# Redesigning a nanobody against a Ferrovibrio PAS domain-containing protein

A leucine on one helix of the target, a PAS domain-containing protein from Ferrovibrio, lay among several side chains of the starting nanobody. Around it were charged residues, methionines and a neighbouring strand. All structures and effects described here came from a predictive model, and real binding may differ.

Target sequence: MQAYLEKAGVVDAFACEATMAPPGCWPDLQEPRFLHVLRHWAERRQSVDGKPGVRTPRSAIDPGAIRNCLPNVWIYQYLPDEDDFVCTLSGEGVNQAWGQSLIGKRVSSIMPAAIRDRVLLLYRSMLMMPAVQFSQRRILPNDGVTQSADRLIVPLSRDDGSPYGIFGVTIYHLGKQITFGDPRDIQGNVTFYDCNTLPQTLP

Starting nanobody: QVQLVESGGGLVQAGGSLRLSCAASGFDTRMALTAWYRQAPGKEREWVAAIVEEFRITKYADSVKGRFTISRDNAKNTVYLQMNSLKPEDTAVYYCYVNTRGDYWGQGTQVTVSA

Backbone model:
Amino acid sequence: MQAYLEKAGVVDAFACEATMAPPGCWPDLQEPRFLHVLRHWAERRQSVDGKPGVRTPRSAIDPGAIRNCLPNVWIYQYLPDEDDFVCTLSGEGVNQAWGQSLIGKRVSSIMPAAIRDRVLLLYRSMLMMPAVQFSQRRILPNDGVTQSADRLIVPLSRDDGSPYGIFGVTIYHLGKQITFGDPRDIQGNVTFYDCNTLPQTLP
Amino acid sequence: QVQLVESGGGLVQAGGSLRLSCAASGFDTRMALTAWYRQAPGKEREWVAAIVEEFRITKYADSVKGRFTISRDNAKNTVYLQMNSLKPEDTAVYYCYVNTRGDYWGQGTQVTVSA
Repeated sequence: MQAYLEKAGVVDAFACEATMAPPGCWPDLQEPRFLHVLRHWAERRQSVDGKPGVRTPRSAIDPGAIRNCLPNVWIYQYLPDEDDFVCTLSGEGVNQAWGQSLIGKRVSSIMPAAIRDRVLLLYRSMLMMPAVQFSQRRILPNDGVTQSADRLIVPLSRDDGSPYGIFGVTIYHLGKQITFGDPRDIQGNVTFYDCNTLPQTLP
Repeated sequence: QVQLVESGGGLVQAGGSLRLSCAASGFDTRMALTAWYRQAPGKEREWVAAIVEEFRITKYADSVKGRFTISRDNAKNTVYLQMNSLKPEDTAVYYCYVNTRGDYWGQGTQVTVSA
């Protein structure tokens, strides 16, 4: 179990290929907690010339409005001088999955060296494009017991509109035993939604 | 020591094609967000296309979609912008941009499309 959960985000970044969704659509999300967080983010996007902006200010994220999601949410702040991210918020469900409290930890300090650069690239790319990211079926092949982590990530800004960091929701599932089959079932897929082309309407 | 050198600009007639190059040193373009921007006289700089090679992600501005293609050459650590079916409104200075440990811009290359 511990090895299977070791750095679920790590397997994610190491194994995944990404896809850019067609412009003008939201992710098709079935899990209510994902929808709740995405709607919260989308309605609070910084307004630019009467239109929704491409990121939401960190200061506009209201924990009270997403209370039911808090065990599963996390925030990483980008540290440009270090080319790294530091955790500034982490729900108890996320901490339990990692076996430690994540607040104050840097991505570079918790990720194995073999995949660290890919994780950092993923997070920087989402922040700087910017893009919403959704991923499913992150298989952690370890002992024949499938576990997965579904994840929604949205970009955040500072009050002045400059990039701040990323805000995520991770939901962990125990799954079926892994059998050899389609490699995509083992690696999972990541979809980017270009924030510049998201609908003006809410998800 | 990130350095970017654009090339491939020039004068071309409408309907023609050009390929811009952004040769990079000091980092691996596979592991960076790379983009092309352009700035026409009297206008603000605008985004044109972007690539994250490691994740096989590309995106394009609506004004160039279907006409322009961004790509990377592994051996040369170089990112390209293939511009087909050029129009006079594509006339601009084109800039290579990279996000890797900061924001880096090339010096720019002029593209002029005559009617």

Residues are numbered sequentially along each chain, not by an antibody convention. The nanobody's first two binding loops, CDR1 and CDR2, surrounded the target's Leu121, while CDR3 reached its Met128 and Asp83. Each variant was made from, and compared with, the best design so far, called the reference.

## Arg56Thr

Arg56, in CDR2, formed a salt bridge with the target's Glu17. Threonine in its place was predicted to weaken binding and was not kept. The short, neutral side chain hardly reached Glu17, although that loss alone need not explain the result.

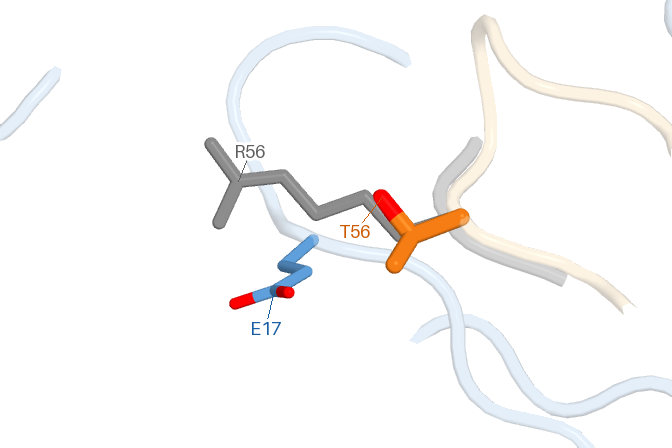
Arg56Thr beside Glu17, with the old side chain in gray, the new one in orange and target residues in blue. Dashes in these pictures mark polar contacts in a single prediction; the description keeps to bonds found in a majority of the models.

## Phe55Pro

The CDR2 residue Phe55 rested against the target's Ala18, Leu121 and Leu122. The proline variant was predicted to bind far worse, and no reliable pose emerged. Proline removes the aromatic ring and restricts the backbone, either of which could have unseated the loop.

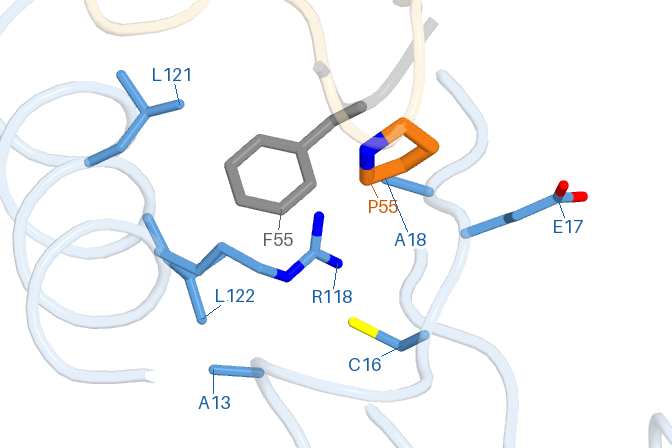
Phe55Pro overlaid on the reference pose, near the target's Ala18, Arg118, Leu121 and Leu122.

## Leu33Met + Val52Ile

Leu33 in CDR1 touched the target's Met128, and Val52 in CDR2 touched its Leu121. Together the mutations were predicted to strengthen binding, and this variant became the reference. Both positions kept their partners, while the nanobody's Lys59 lost a hydrogen bond to the backbone of the target's Met129. The new side chains may have fitted the greasy helix face more closely, but this comparison could not apportion the credit.

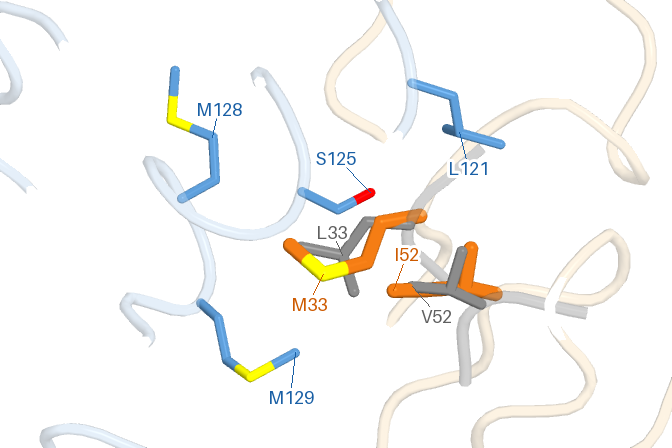
Leu33Met + Val52Ile against the target's Leu121, Ser125, Met128 and Met129.

## Phe55Tyr

In the new reference, Phe55 contacted the target's Arg118 as well as Ala18, Leu121 and Leu122. Adding a hydroxyl was predicted to be strongly deleterious. Tyrosine retained the alanine and leucine contacts and even hydrogen-bonded to the Arg118 backbone. That bond may not have repaid the cost of fitting a larger, more polar ring into a hydrophobic site.

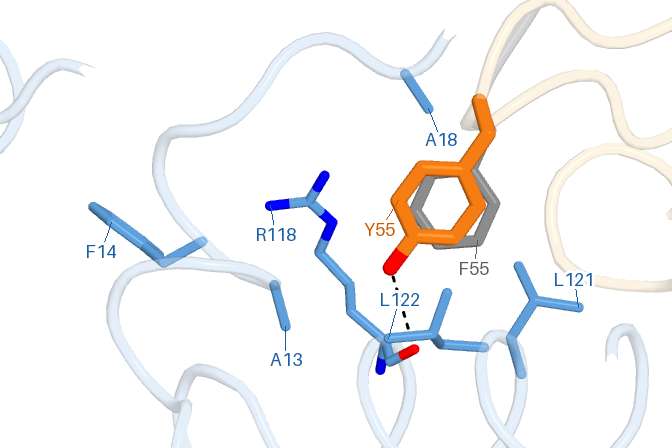
Phe55Tyr among the target's Ala18, Arg118, Leu121 and Leu122.

## Asn99Leu

Asn99, in CDR3, lay against the target's Met128. With leucine there, the nanobody was predicted to bind worse. Leu99 touched both Arg124 and Met128, and the nanobody's Met33 and Ile52 gained helix contacts, but its Ile57 left the target's Ala18 and its Arg101 left Asp83. The binder may have shifted toward the helix at the expense of the interface's edges.

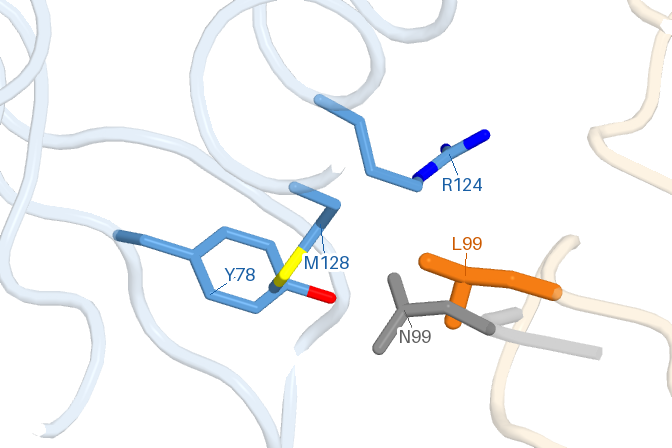
Asn99Leu near the target's Tyr78, Arg124 and Met128.

## Phe55Met + Arg101Trp

Phe55 occupied the patch around the target's Leu121 and Leu122, and Arg101 in CDR3 leaned on its Asp83. The pair was predicted to weaken binding greatly, and the complex could not be modelled with confidence. Losing the ring at 55, or placing a bulky neutral group by an acidic residue, could each have been responsible.

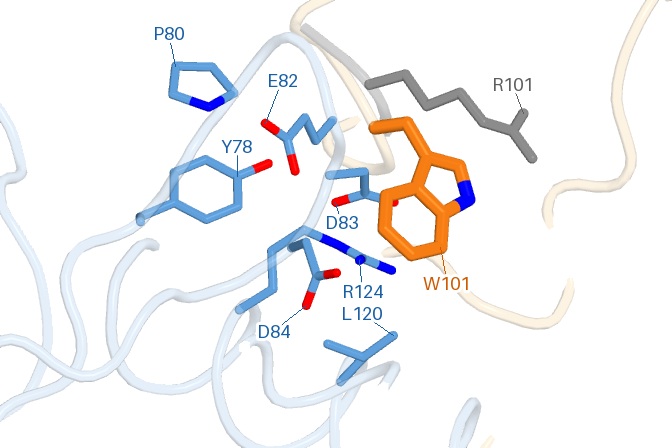
Arg101Trp overlaid on the reference pose, near the target's Pro80, Glu82, Asp83 and Arg124.

## Ile52Val

Ile52 contacted the target's Leu121; this mutation restored the original valine while retaining Met33. The reversion was predicted to be deleterious, so isoleucine stayed. Valine still touched Leu121, and the nanobody's Lys59 regained its hydrogen bond, while its Ile57 exchanged the target's Ala18 for Met129. The comparison isolated a contribution from isoleucine, whose extra carbon probably filled space against the helix.

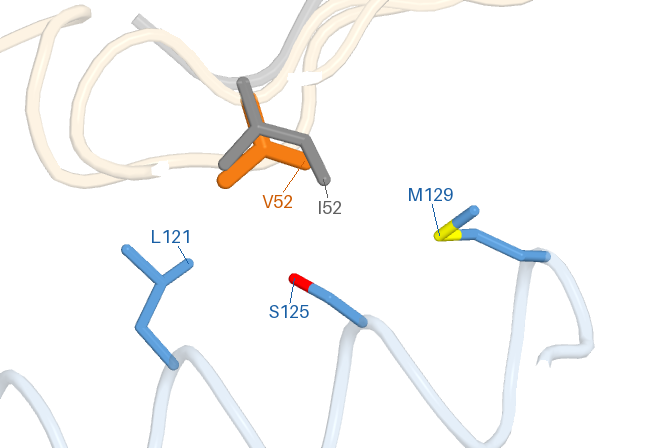
Ile52Val beside the target's Leu121, Ser125 and Met129.

## Met31Phe

Met31, in CDR1, lay along the target's Asp117, Arg118 and Leu121, and its backbone hydrogen-bonded to Arg124. Phenylalanine was predicted to bind far worse, with no dependable placement of the nanobody. A rigid ring may have been unable to follow the surface as flexible methionine did.

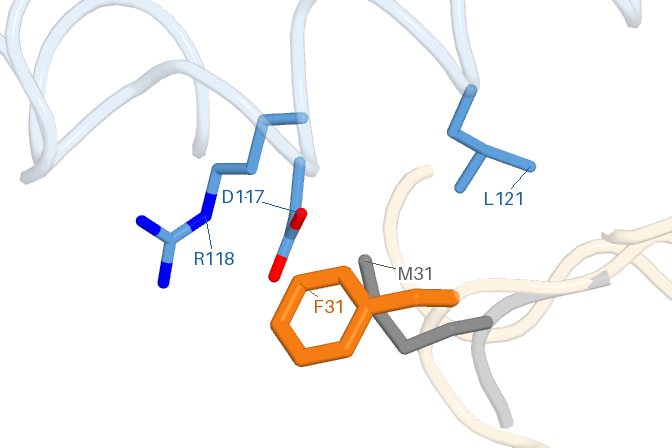
Met31Phe near the target's Asp117, Arg118 and Leu121.

## Met31Leu

The same methionine, spanning the target's Asp117, Arg118 and Leu121, was next exchanged for leucine. This too was predicted to weaken binding sharply. The backbone bond to Arg124 survived, but the side-chain packing disappeared. Hydrophobicity alone was apparently insufficient: the position seemed to need a long, unbranched chain.

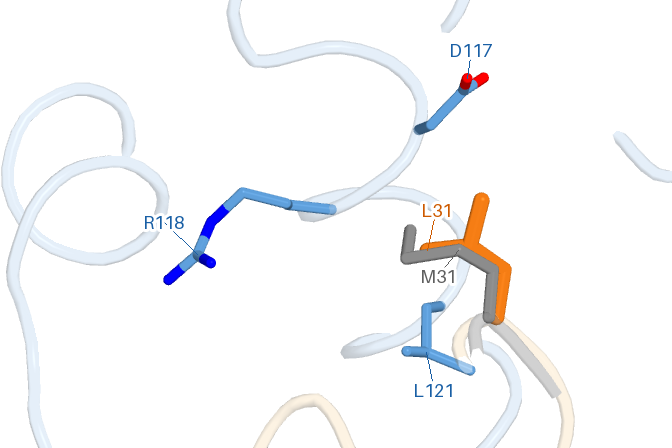
Met31Leu beside the target's Asp117, Arg118 and Leu121.

## Phe55Trp

Tryptophan replaced the Phe55 ring that sat among the target's Ala18, Arg118, Leu121 and Leu122. The variant was predicted to bind much worse. Trp55 kept all those partners and added Phe14, so lost contacts could not explain the result. As with tyrosine, the site may have been too snug for anything larger than phenylalanine.

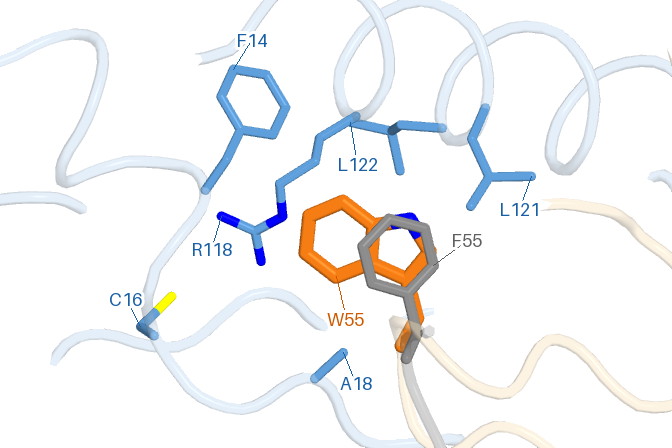
Phe55Trp among the target's Phe14, Ala18, Arg118, Leu121 and Leu122.

## Lys59Asn

Lys59, at the end of CDR2, touched the target's Met129 and formed a salt bridge with its Asp194. Asparagine was predicted to strengthen binding greatly, making this variant the reference. Asn59 lay against Met20 and hydrogen-bonded to Asp194, while the nanobody's Asn99 gained a hydrogen bond to the target's Tyr78. A compact amide may have satisfied the aspartate without the cost of holding a long, charged chain beside methionines.

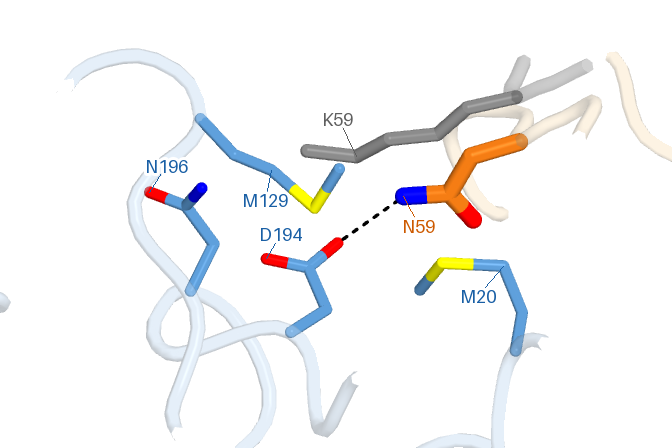
Lys59Asn near the target's Met20, Met129 and Asp194.

## Arg101Lys

Arg101 rested against the target's Asp83. The exchange for lysine was predicted to be neutral, and the reference was retained. Lysine kept that contact, suggesting that either long, basic side chain could serve. Elsewhere, the nanobody's Arg56 lost its salt bridge to the target's Glu17 without evident cost.

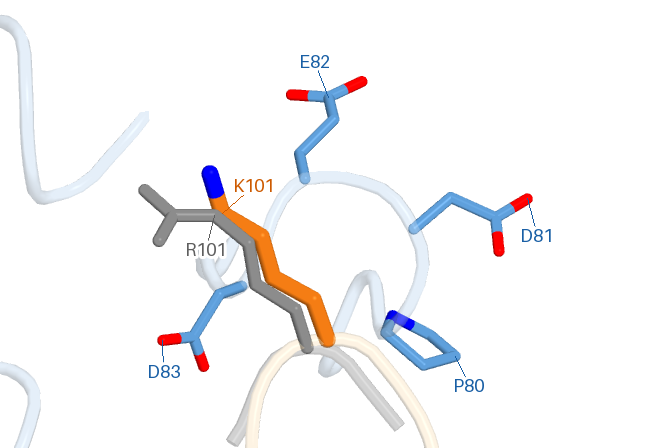
Arg101Lys beside the target's Pro80, Asp81, Glu82 and Asp83.

## Glu54Trp + Asn59Arg

Glu54, in CDR2, formed a salt bridge with the target's Arg118 and touched Leu121; Asn59 bonded to its Asp194. The combination was predicted to be highly deleterious and yielded no trustworthy pose. It removed a charge pair and returned a long cation to position 59, but the effects could not be separated.

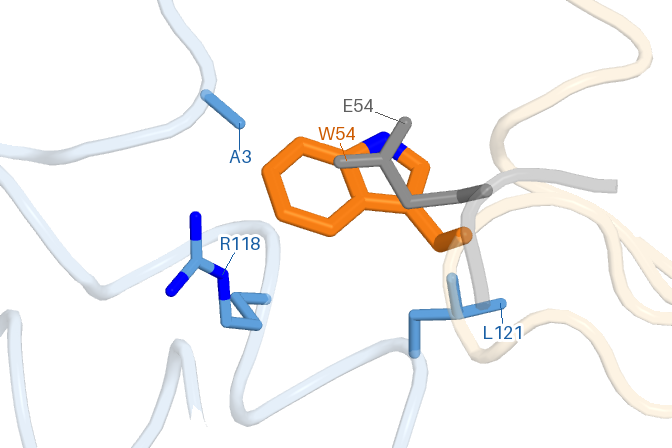
Glu54Trp near the target's Arg118 and Leu121.

## Ile52Leu + Arg101Thr

Ile52 met the target's Leu121, and Arg101 its Asp83. Changing both was predicted to weaken binding severely, leaving the pose uncertain. Leucine branches farther from the backbone than isoleucine, and threonine lacks arginine's reach and charge; either difference might have mattered.

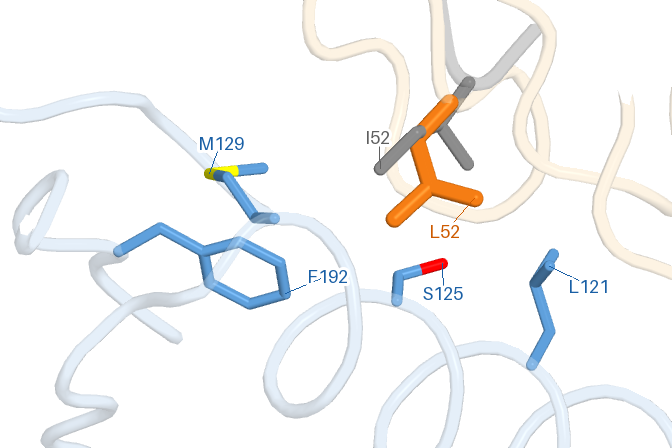
Ile52Leu overlaid on the reference pose, near the target's Leu121, Ser125, Met129 and Phe192.

## Arg56His

In the reference, Arg56 still paired with the target's Glu17. Histidine was predicted to leave binding essentially unchanged and was not adopted. Like threonine earlier, it scarcely touched Glu17, so the salt bridge appeared dispensable here. The contacts did not explain why threonine, tried in a different background, had fared worse.

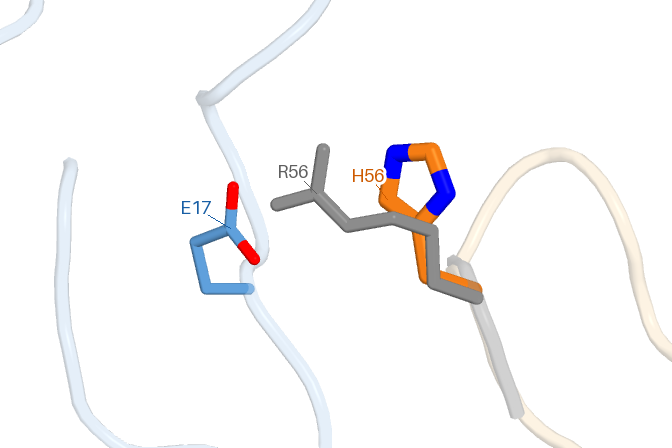
Arg56His beside the target's Glu17.

## Asn59Asp + Asn99Phe

Asn59 touched the target's Met20 and bonded to Asp194. Asn99 touched its Met128 and bonded to Tyr78 and, through the backbone, to Arg124. The double variant was predicted to bind worse. Asp59 kept the Met20 contact but brought a negative charge close to Asp194, while Phe99 pressed against its predecessor's partners without the hydrogen bonds. Repulsion and lost polar bonds were both plausible causes.

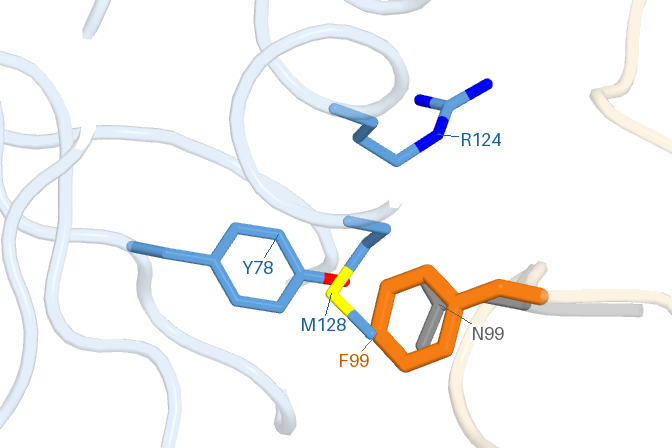
Asn99Phe among the target's Tyr78, Arg124 and Met128.

## Thr100Lys

Thr100, in CDR3, only grazed the target's Asp83. Lysine was predicted to be beneficial, and the variant became the reference. The longer side chain formed a salt bridge with Asp83. This apparently outweighed its closeness to the target's positive Arg124, along with the loss of the Arg56 salt bridge and the Asn99 backbone bond.

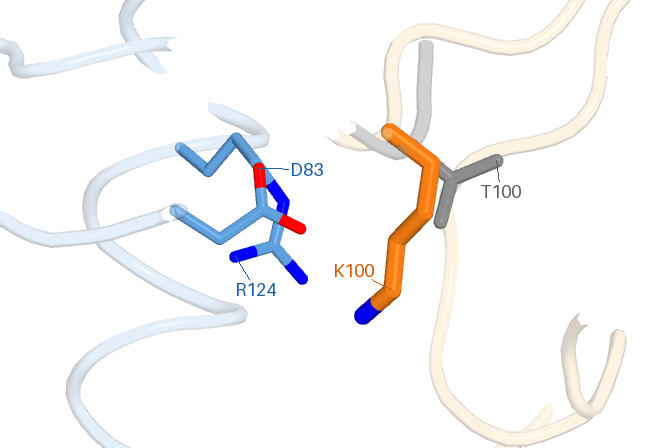
Thr100Lys near the target's Asp83 and Arg124.

## The final design

The best design carried Leu33Met + Val52Ile + Lys59Asn + Thr100Lys. It was predicted to bind far better than the starting nanobody, with a confidently modelled interface.

Final nanobody: QVQLVESGGGLVQAGGSLRLSCAASGFDTRMAMTAWYRQAPGKEREWVAAIIEEFRITNYADSVKGRFTISRDNAKNTVYLQMNSLKPEDTAVYYCYVNKRGDYWGQGTQVTVSA

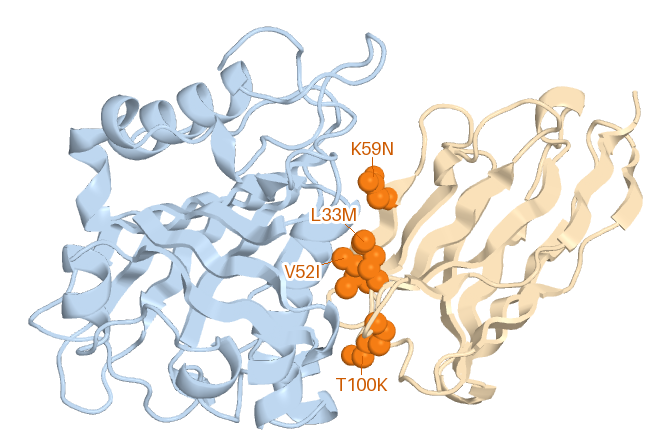
The final complex, with the target in pale blue, the nanobody in pale orange and side chains that differ from the start as orange spheres.

## What the predictions favored at this site

The predictions favored closely fitted hydrophobic side chains against the target's helix. The nanobody's Met31, Ile52 and Phe55 converged on Leu121, calling respectively for a flexible unbranched chain, isoleucine rather than valine, and a plain phenyl ring. Its Met33 covered the target's Met128 and Met129, and its Ile57 lay along the strand from Ala18 to Met20, although neither was varied alone.

Around this core, the predictions favored matched polar partners: a short neutral amide at nanobody position 59 for the target's Asp194, asparagine at 99 near Tyr78, and basic side chains at 100 and 101 toward Asp83. The nanobody's Glu54 paired with the target's Arg118, and its framework Glu44 with Lys51, but their individual contributions were untested.

The changes to avoid, by these predictions, were leucine or phenylalanine at 31, proline or larger rings at 55, lysine at 59, threonine at 56 and leucine at 99. An acid facing the target's Asp194 was also suspect, though tried only in combination. Extra contacts did not reliably improve predicted binding; the shape and placement of each side chain appeared to matter more.